Nanobody mutations on a helical face of a FlgN family protein

The nanobody covers a helical surface on a FlgN family protein from Peptostreptococcaceae incertae sedis, where hydrophobic side chains lie among charged and polar ones. The target sequence may be just one domain of that protein. All structures and binding outcomes here are computed, and none comes from an experiment.

Target: MDKHITTLMDISEKKHILLLEIYELTKLQESYIKNEDDNSLLDIIQKKQTRIDEINDLDKQFYDLYSKLKKELGVDSLEDIKGDYPKLKKLKNIVSDIMFVLEKISILEKENEKKLKIEMDKIKTQMKSINTTIKANKGYNTKYNYVQGIFVDNKK

Starting nanobody: QVQLQESGGGLVQAGDSLRLSCAASGRTLSLAVMGWFRQAPGKEREFVAGIKLVYGNTHYADFVKGRFTISRDNVKNTVYLQMNSLKPEDTAVYYCAAARLFGNIEPPEDYDYWGQGTQVTVSS

A model of the two together, with the target as the first chain:
Amino acid sequence: MDKHITTLMDISEKKHILLLEIYELTKLQESYIKNEDDNSLLDIIQKKQTRIDEINDLDKQFYDLYSKLKKELGVDSLEDIKGDYPKLKKLKNIVSDIMFVLEKISILEKENEKKLKIEMDKIKTQMKSINTTIKANKGYNTKYNYVQGIFVDNKK
Amino acid sequence: QVQLQESGGGLVQAGDSLRLSCAASGRTLSLAVMGWFRQAPGKEREFVAGIKLVYGNTHYADFVKGRFTISRDNVKNTVYLQMNSLKPEDTAVYYCAAARLFGNIEPPEDYDYWGQGTQVTVSS
Repeated sequence: MDKHITTLMDISEKKHILLLEIYELTKLQESYIKNEDDNSLLDIIQKKQTRIDEINDLDKQFYDLYSKLKKELGVDSLEDIKGDYPKLKKLKNIVSDIMFVLEKISILEKENEKKLKIEMDKIKTQMKSINTTIKANKGYNTKYNYVQGIFVDNKK
Repeated sequence: QVQLQESGGGLVQAGDSLRLSCAASGRTLSLAVMGWFRQAPGKEREFVAGIKLVYGNTHYADFVKGRFTISRDNVKNTVYLQMNSLKPEDTAVYYCAAARLFGNIEPPEDYDYWGQGTQVTVSS
């Protein structure tokens, strides 16, 4: 039991650190959406995915060992274990810290989705205005003006 | 569930050094960042220095200009601010702060826990 709980703690600590890194990247993502910095946004997405893949592997290891430990102890949850076990308390605290970071990431992701929708709606409105200008300027090289408008974004 | 206790403040002369300490207790494993802020009378609280506890990365306000060093003793859950070449304009209450997230490190609103503060007074 004690060896297995120590291993669950080690897995959980690694997951907590990876989630802290994902939170930081998600905050940076907010800034890059607002500034329309596509290259930095792509880079952040790749860095987040690497950490998500590491977490998926840790979750598999945790689930396998947690399931084995529950069967060995004859419980449906480690919270059902009676008594004062300092390592089990530490494990519960680490899991609580993980849940806190996950909640904060979820909040930021929802805010980033809203901001991205707002920026996409602005682009749609701008494209409609450009199309109207193209129709009004028949015979003029509006392809040139459209391309300039798009590439004037100095954040790229 | 985290308590922060500052110590090491006092009255010194310009050019002197002081070492501030901040002891953390409680659920210290939840902490991601610790830092120091200061507030002079009539002014807003301003960032001085911060450290990411996992990696040891440090960040300093521009006015520090290499005079201050932040460090950590992991065994004692204590963060230090070594302040050298003190100036009268460094006079302030210095606050220790801690955060559960990596945040932006400089904004005070990113910090979850605060100490009571310790007075540093630098006379000319």

The surface draws on two stretches of the target, Glu13 to Lys27 and Asn93 to Lys104, and all three of the nanobody's CDR loops reach it. Residues are numbered sequentially along each chain, without an antibody numbering scheme. Each round mutates the baseline, meaning the best design so far, and is compared with it.

1. If Leu29→Arg is made in CDR1, is the result a stronger or weaker binder? Prediction: much weaker. The binder's Leu29 only grazes the target's His16 and Asp97. Arginine could in principle pair with that aspartate, but the variant has no reliable binding pose, and the faint original contacts do not explain so large a loss. The baseline stays.

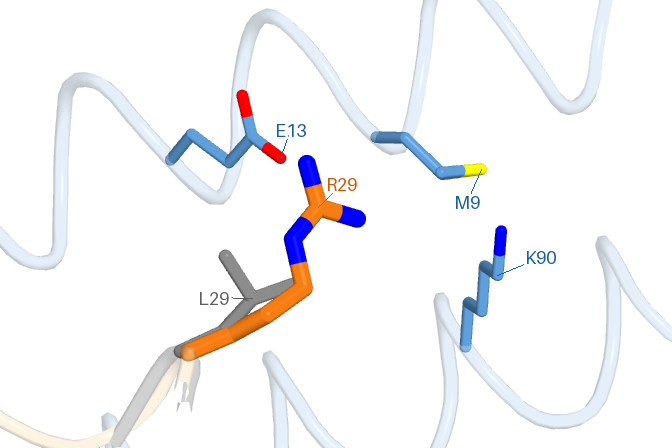
Leu29→Arg is overlaid on the baseline pose near the target's Met9, Glu13 and Lys90, with the old side chain gray, the new one orange and target residues blue. Each close-up shows one of several predicted models, with close polar atoms joined by dashes; some don't hold up in repeat predictions, and the text doesn't count them.

2. Is binding worse or better with Arg27→His and Leu29→Arg together in CDR1? Prediction: far worse. The binder's Arg27 lies against the target's Asn93, hydrogen-bonds to its backbone and forms a salt bridge with Asp97. Histidine is shorter and mostly uncharged, and no convincing pose emerges. Since Leu29→Arg already does badly alone, this pair says little about histidine itself. Neither is kept.

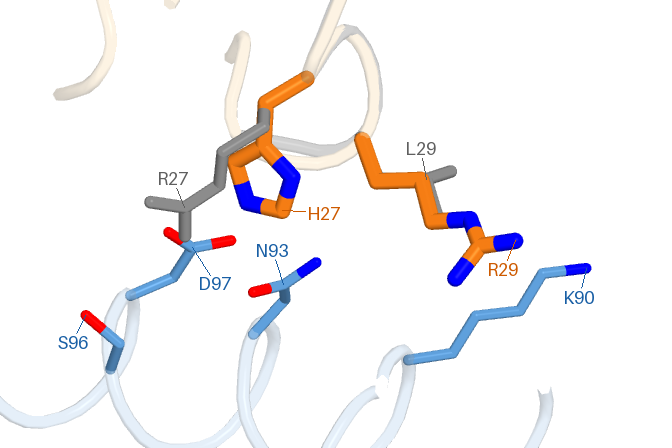
Arg27→His and Leu29→Arg are overlaid on the baseline pose near the target's Lys90, Asn93, Ser96 and Asp97.

3. How does binding shift, if at all, with Arg27→His alone? Prediction: sharply downward. With Leu29 intact, the model still cannot place the nanobody with confidence. Histidine probably lacks both the charge to pair with the target's Asp97 and the reach to meet the Asn93 backbone. Arg27 stays.

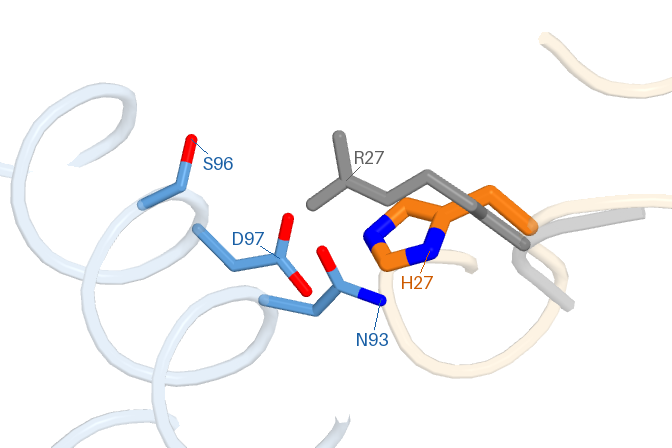
Arg27→His is overlaid on the baseline pose beside the target's Asn93, Ser96 and Asp97.

4. Do Ser30→Pro in CDR1 and Phe102→Asn in CDR3 make a stronger or weaker binder? Prediction: much weaker. The binder's Ser30 brushes the target's His16 and Asp97, while its Phe102 rests on Leu20, Glu21 and Glu24. The variant's pose is uncertain. Asparagine gives up a broad aromatic surface and proline restricts the loop backbone, so either could be responsible. Both are dropped.

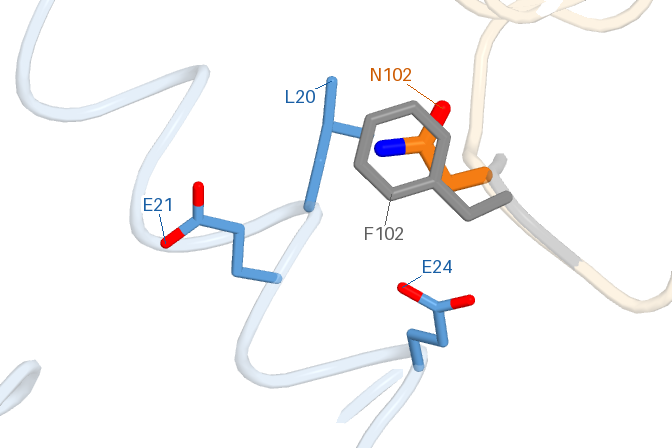
Phe102→Asn is overlaid on the baseline pose against the target's Leu20, Glu21 and Glu24.

5. Is binding worse or better with Ser30→Asp in CDR1 and Gly103→Val in CDR3? Prediction: far worse. The original residues make only glancing contact, Ser30 with the target's His16 and Asp97, and Gly103 with its Tyr23. No dependable pose is found for the variant. The new aspartate may repel Asp97, or valine may crowd a loop that needs glycine's flexibility, but the pair cannot separate these explanations. The baseline is unchanged.

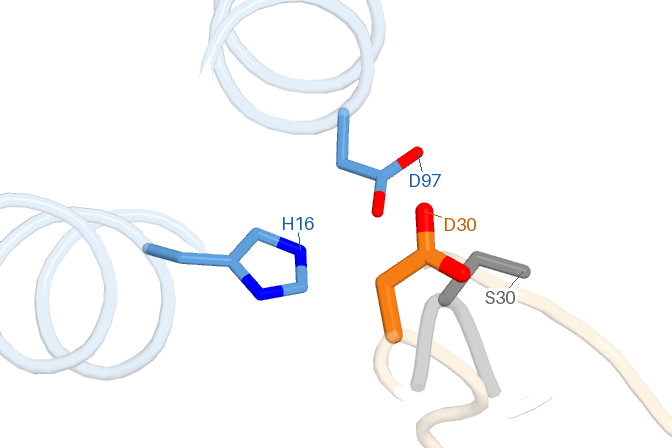
Ser30→Asp is overlaid on the baseline pose near the target's His16 and Asp97.

6. Which way does binding move with Arg100→Ile in CDR3? Prediction: steeply downward. The binder's Arg100 lies against the target's Phe100, and with isoleucine the nanobody has no well-defined placement. A hydrophobic residue might seem a natural partner for an aromatic ring, but arginine offers a long chain and a flat, charged tip that can lie across one. Short, branched isoleucine probably cannot reproduce that fit. Arg100 stays.

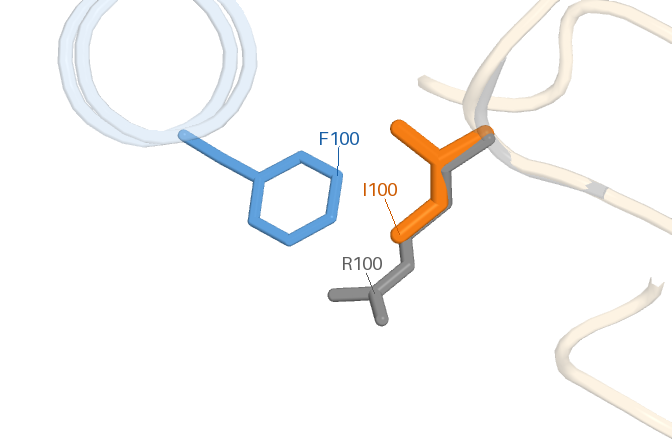
Arg100→Ile is overlaid on the baseline pose next to the target's Phe100.

7. With Arg27→Leu in CDR1 and Leu101→Arg in CDR3, is the binder stronger or weaker? Prediction: much weaker, with no trustworthy pose. Leucine at position 27 cannot supply arginine's salt bridge to the target's Asp97 or its side-chain hydrogen bond to Asn93. Meanwhile, the binder's Leu101 nestles among the target's Tyr23, Phe100, Val101 and Lys104, and arginine would bring a positive charge into this largely hydrophobic spot, beside a lysine. Either mutation could account for the loss, and neither is kept.

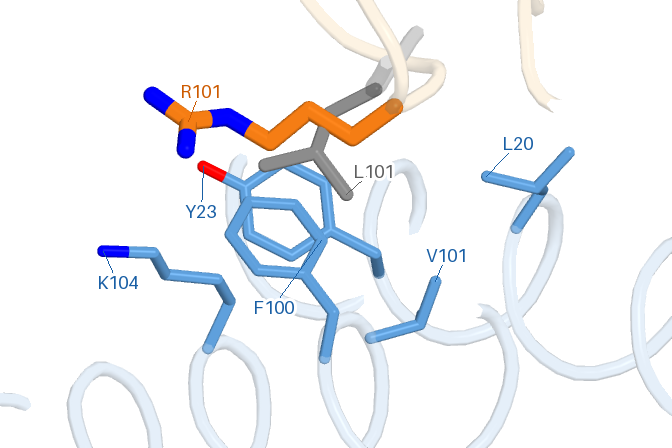
Leu101→Arg is overlaid on the baseline pose among the target's Leu20, Tyr23, Phe100, Val101 and Lys104.

8. Is binding worse or better with Leu29→Arg in CDR1 and Phe102→Tyr in CDR3? Prediction: better. Where Leu29 made only light contact, Arg29 hydrogen-bonds to the target's His16, leans on Ile94 and forms a salt bridge with Asp97. Tyr102 covers Leu20, Glu21 and Glu24 as phenylalanine did, and its hydroxyl may suit the acidic surroundings. Elsewhere, the binder's Tyr55 loses its hydrogen bond and packing with the target's Glu21. Leu29→Arg alone is strongly unfavorable in round 1, so its effect seems to depend on position 102, although Phe102→Tyr has not been tested by itself. Both mutations enter the baseline.

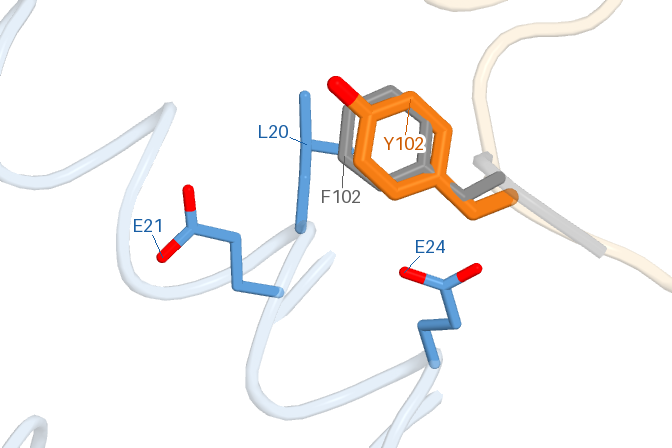
Phe102→Tyr is shown against the target's Leu20, Glu21 and Glu24.

9. Does Leu101→Ile in CDR3 shift binding, and in which direction? Prediction: a long way downward. The baseline's leucine fits among the target's Tyr23, Phe100, Val101 and Lys104, whereas the isoleucine variant's pose is doubtful. The two side chains match in size and are both hydrophobic, but isoleucine branches closer to the backbone. This suggests that the site selects for shape as well as hydrophobicity. Leu101 stays.

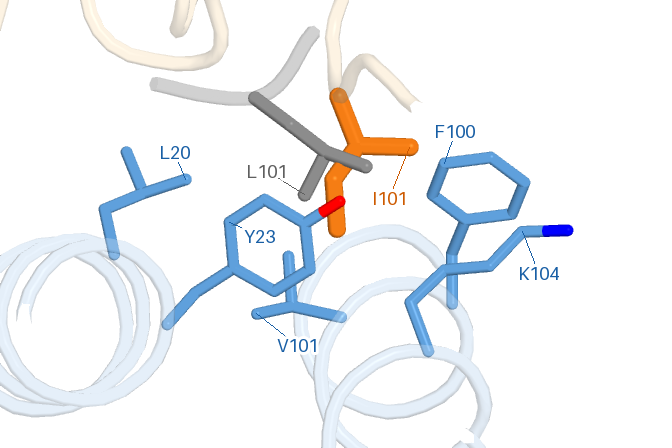
Leu101→Ile is shown among the target's Leu20, Tyr23, Phe100, Val101 and Lys104.

10. If Arg29→Ile is made in CDR1, is the binder stronger or weaker? Prediction: much weaker, and the nanobody can no longer be placed reliably. Isoleucine might still pack near the target's Ile94, but it cannot replace arginine's hydrogen bond to His16 or its salt bridge with Asp97. With Tyr102 present, those polar contacts appear to matter, though isoleucine's branched shape may also fit poorly. Arg29 stays.

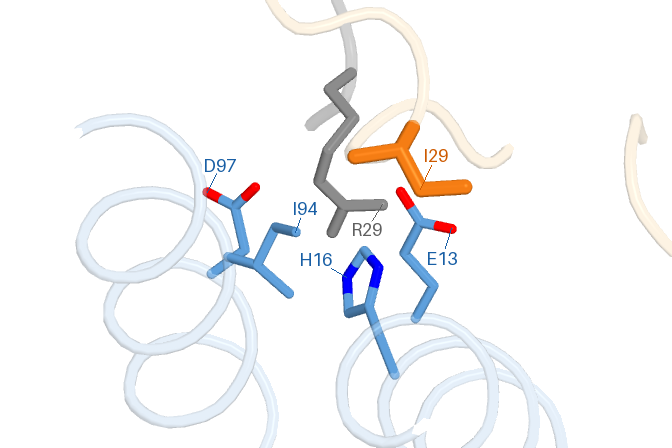
Arg29→Ile is shown with the target's Glu13, His16, Ile94 and Asp97.

11. Is binding worse or better with Val54→Ala in CDR2? Prediction: better. The binder's valine rests against the target's Ile17, and alanine keeps that contact with a smaller side chain. Less bulk may let the loop settle more comfortably on the helix, but no new contact accounts for the gain. Ala54 joins the baseline.

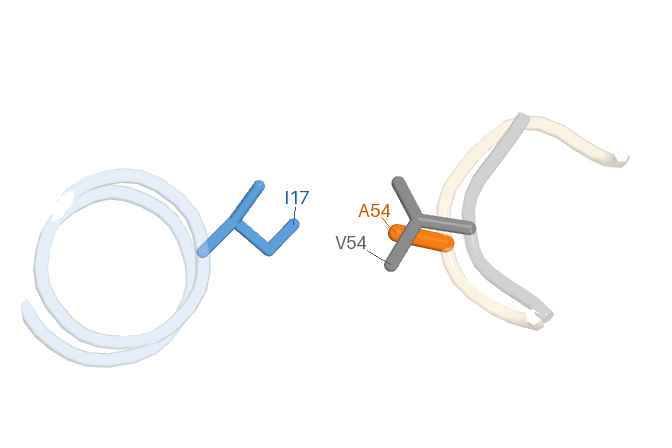
Val54→Ala is shown beside the target's Ile17.

12. How does binding respond to Arg27→Ser in CDR1? Prediction: it falls sharply, and no credible pose remains. Serine can form hydrogen bonds, but it is uncharged and probably too short to bridge the target's Asn93 backbone and Asp97 as arginine does. Together with the histidine result, this suggests that being polar is not enough at position 27, even with Arg29 nearby. Arg27 stays.

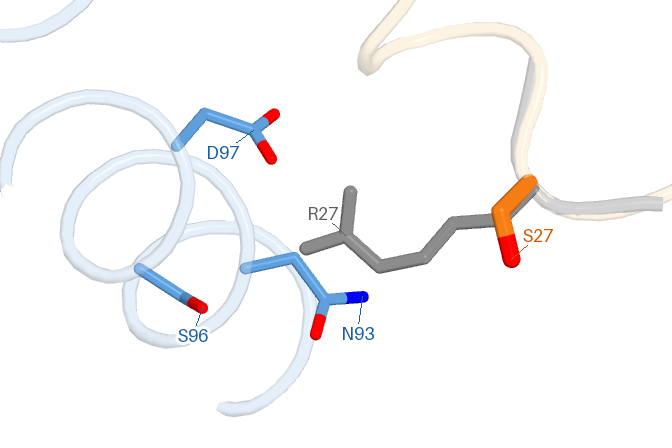
Arg27→Ser is overlaid on the baseline pose near the target's Asn93, Ser96 and Asp97.

13. Does Pro107→Ser in CDR3 give a stronger or weaker binder? Prediction: stronger. Neither proline nor serine makes lasting contact with the target, so the contacts offer no explanation. One possibility is that removing proline's backbone restraint helps CDR3 position the residues that do touch the surface. Ser107 is carried forward.

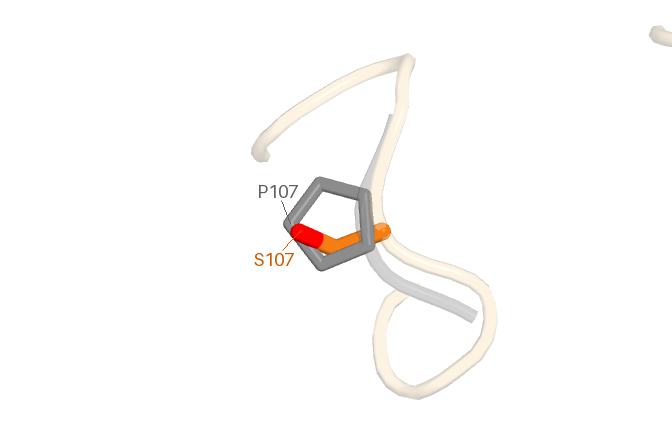
Pro107→Ser is shown with no target residue close enough to draw.

14. Is binding worse or better with Ala54→Met in CDR2 and Tyr102→Glu in CDR3? Prediction: far worse, with the pose left unresolved. Methionine adds bulk where the binder's Ala54 meets the target's Ile17. Glutamate removes the ring that covers the target's Leu20 and brings a negative charge toward Glu21 and Glu24. Crowding and repulsion are both plausible, and their shares cannot be separated. Neither mutation is kept.

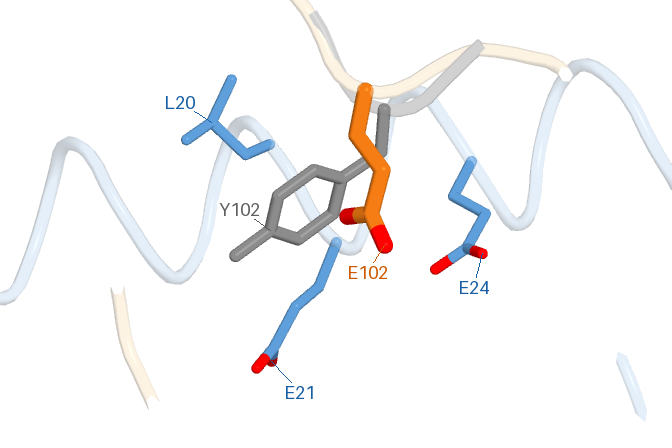
Tyr102→Glu is overlaid on the baseline pose by the target's Leu20, Glu21 and Glu24.

15. How does binding shift, if at all, with Arg29→Tyr in CDR1? Prediction: downward. In the current baseline, Arg29 still leans on the target's Ile94, but its salt bridge is now with Glu13. Tyrosine instead lies against Asn93 and hydrogen-bonds to it. These new contacts apparently do not make up for the lost charge pair and Ile94 packing. Arg29 stays.

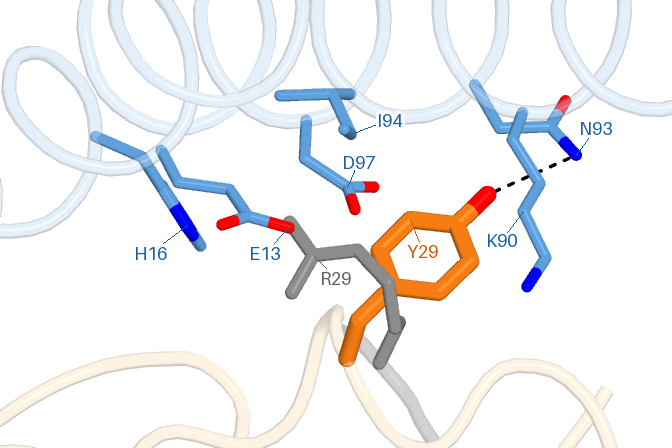
Arg29→Tyr is shown with the target's Glu13, His16, Lys90, Asn93, Ile94 and Asp97.

The best design is the one from round 13, carrying Leu29→Arg, Val54→Ala, Phe102→Tyr and Pro107→Ser. It is predicted to bind far better than the starting nanobody, and its interface is modelled with confidence.

Final nanobody: QVQLQESGGGLVQAGDSLRLSCAASGRTRSLAVMGWFRQAPGKEREFVAGIKLAYGNTHYADFVKGRFTISRDNVKNTVYLQMNSLKPEDTAVYYCAAARLYGNIESPEDYDYWGQGTQVTVSS

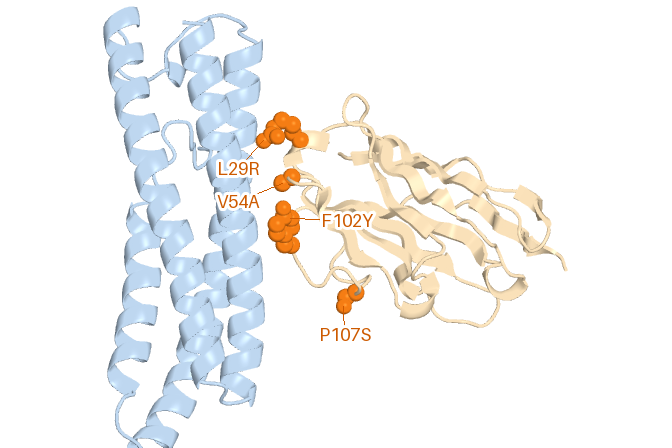
The whole final complex is shown with the target pale blue, the nanobody pale orange and the side chains that differ from the start as orange spheres.

Against this target, the predictions favor long, positively charged side chains in CDR1. The binder's Arg27 pairs with the target's Asp97 and hydrogen-bonds to the Asn93 backbone. Its Arg29 reaches Glu13 and Ile94, but is favored only in designs that also carry Tyr102.

In CDR3, they favor arginine at position 100 against the target's Phe100, leucine at 101 among Tyr23, Phe100, Val101 and Lys104, and tyrosine at 102 over Leu20, Glu21 and Glu24. Serine is preferred to proline at 107, away from the interface. In CDR2, a small alanine at 54 suits the target's Ile17. The binder's Ala32 on Leu20, Tyr55 on Ile17 and Lys52 paired with Glu24 complete the modelled interface, though none of them is varied here.

The predictions argue against histidine or serine at 27, isoleucine or tyrosine in place of Arg29, and isoleucine at 100 or 101. A charge at 101, asparagine or glutamate at 102, methionine at 54, leucine at 27 and the mutations tried at 30 and 103 also call for caution, although each appears only as part of an unfavorable pair.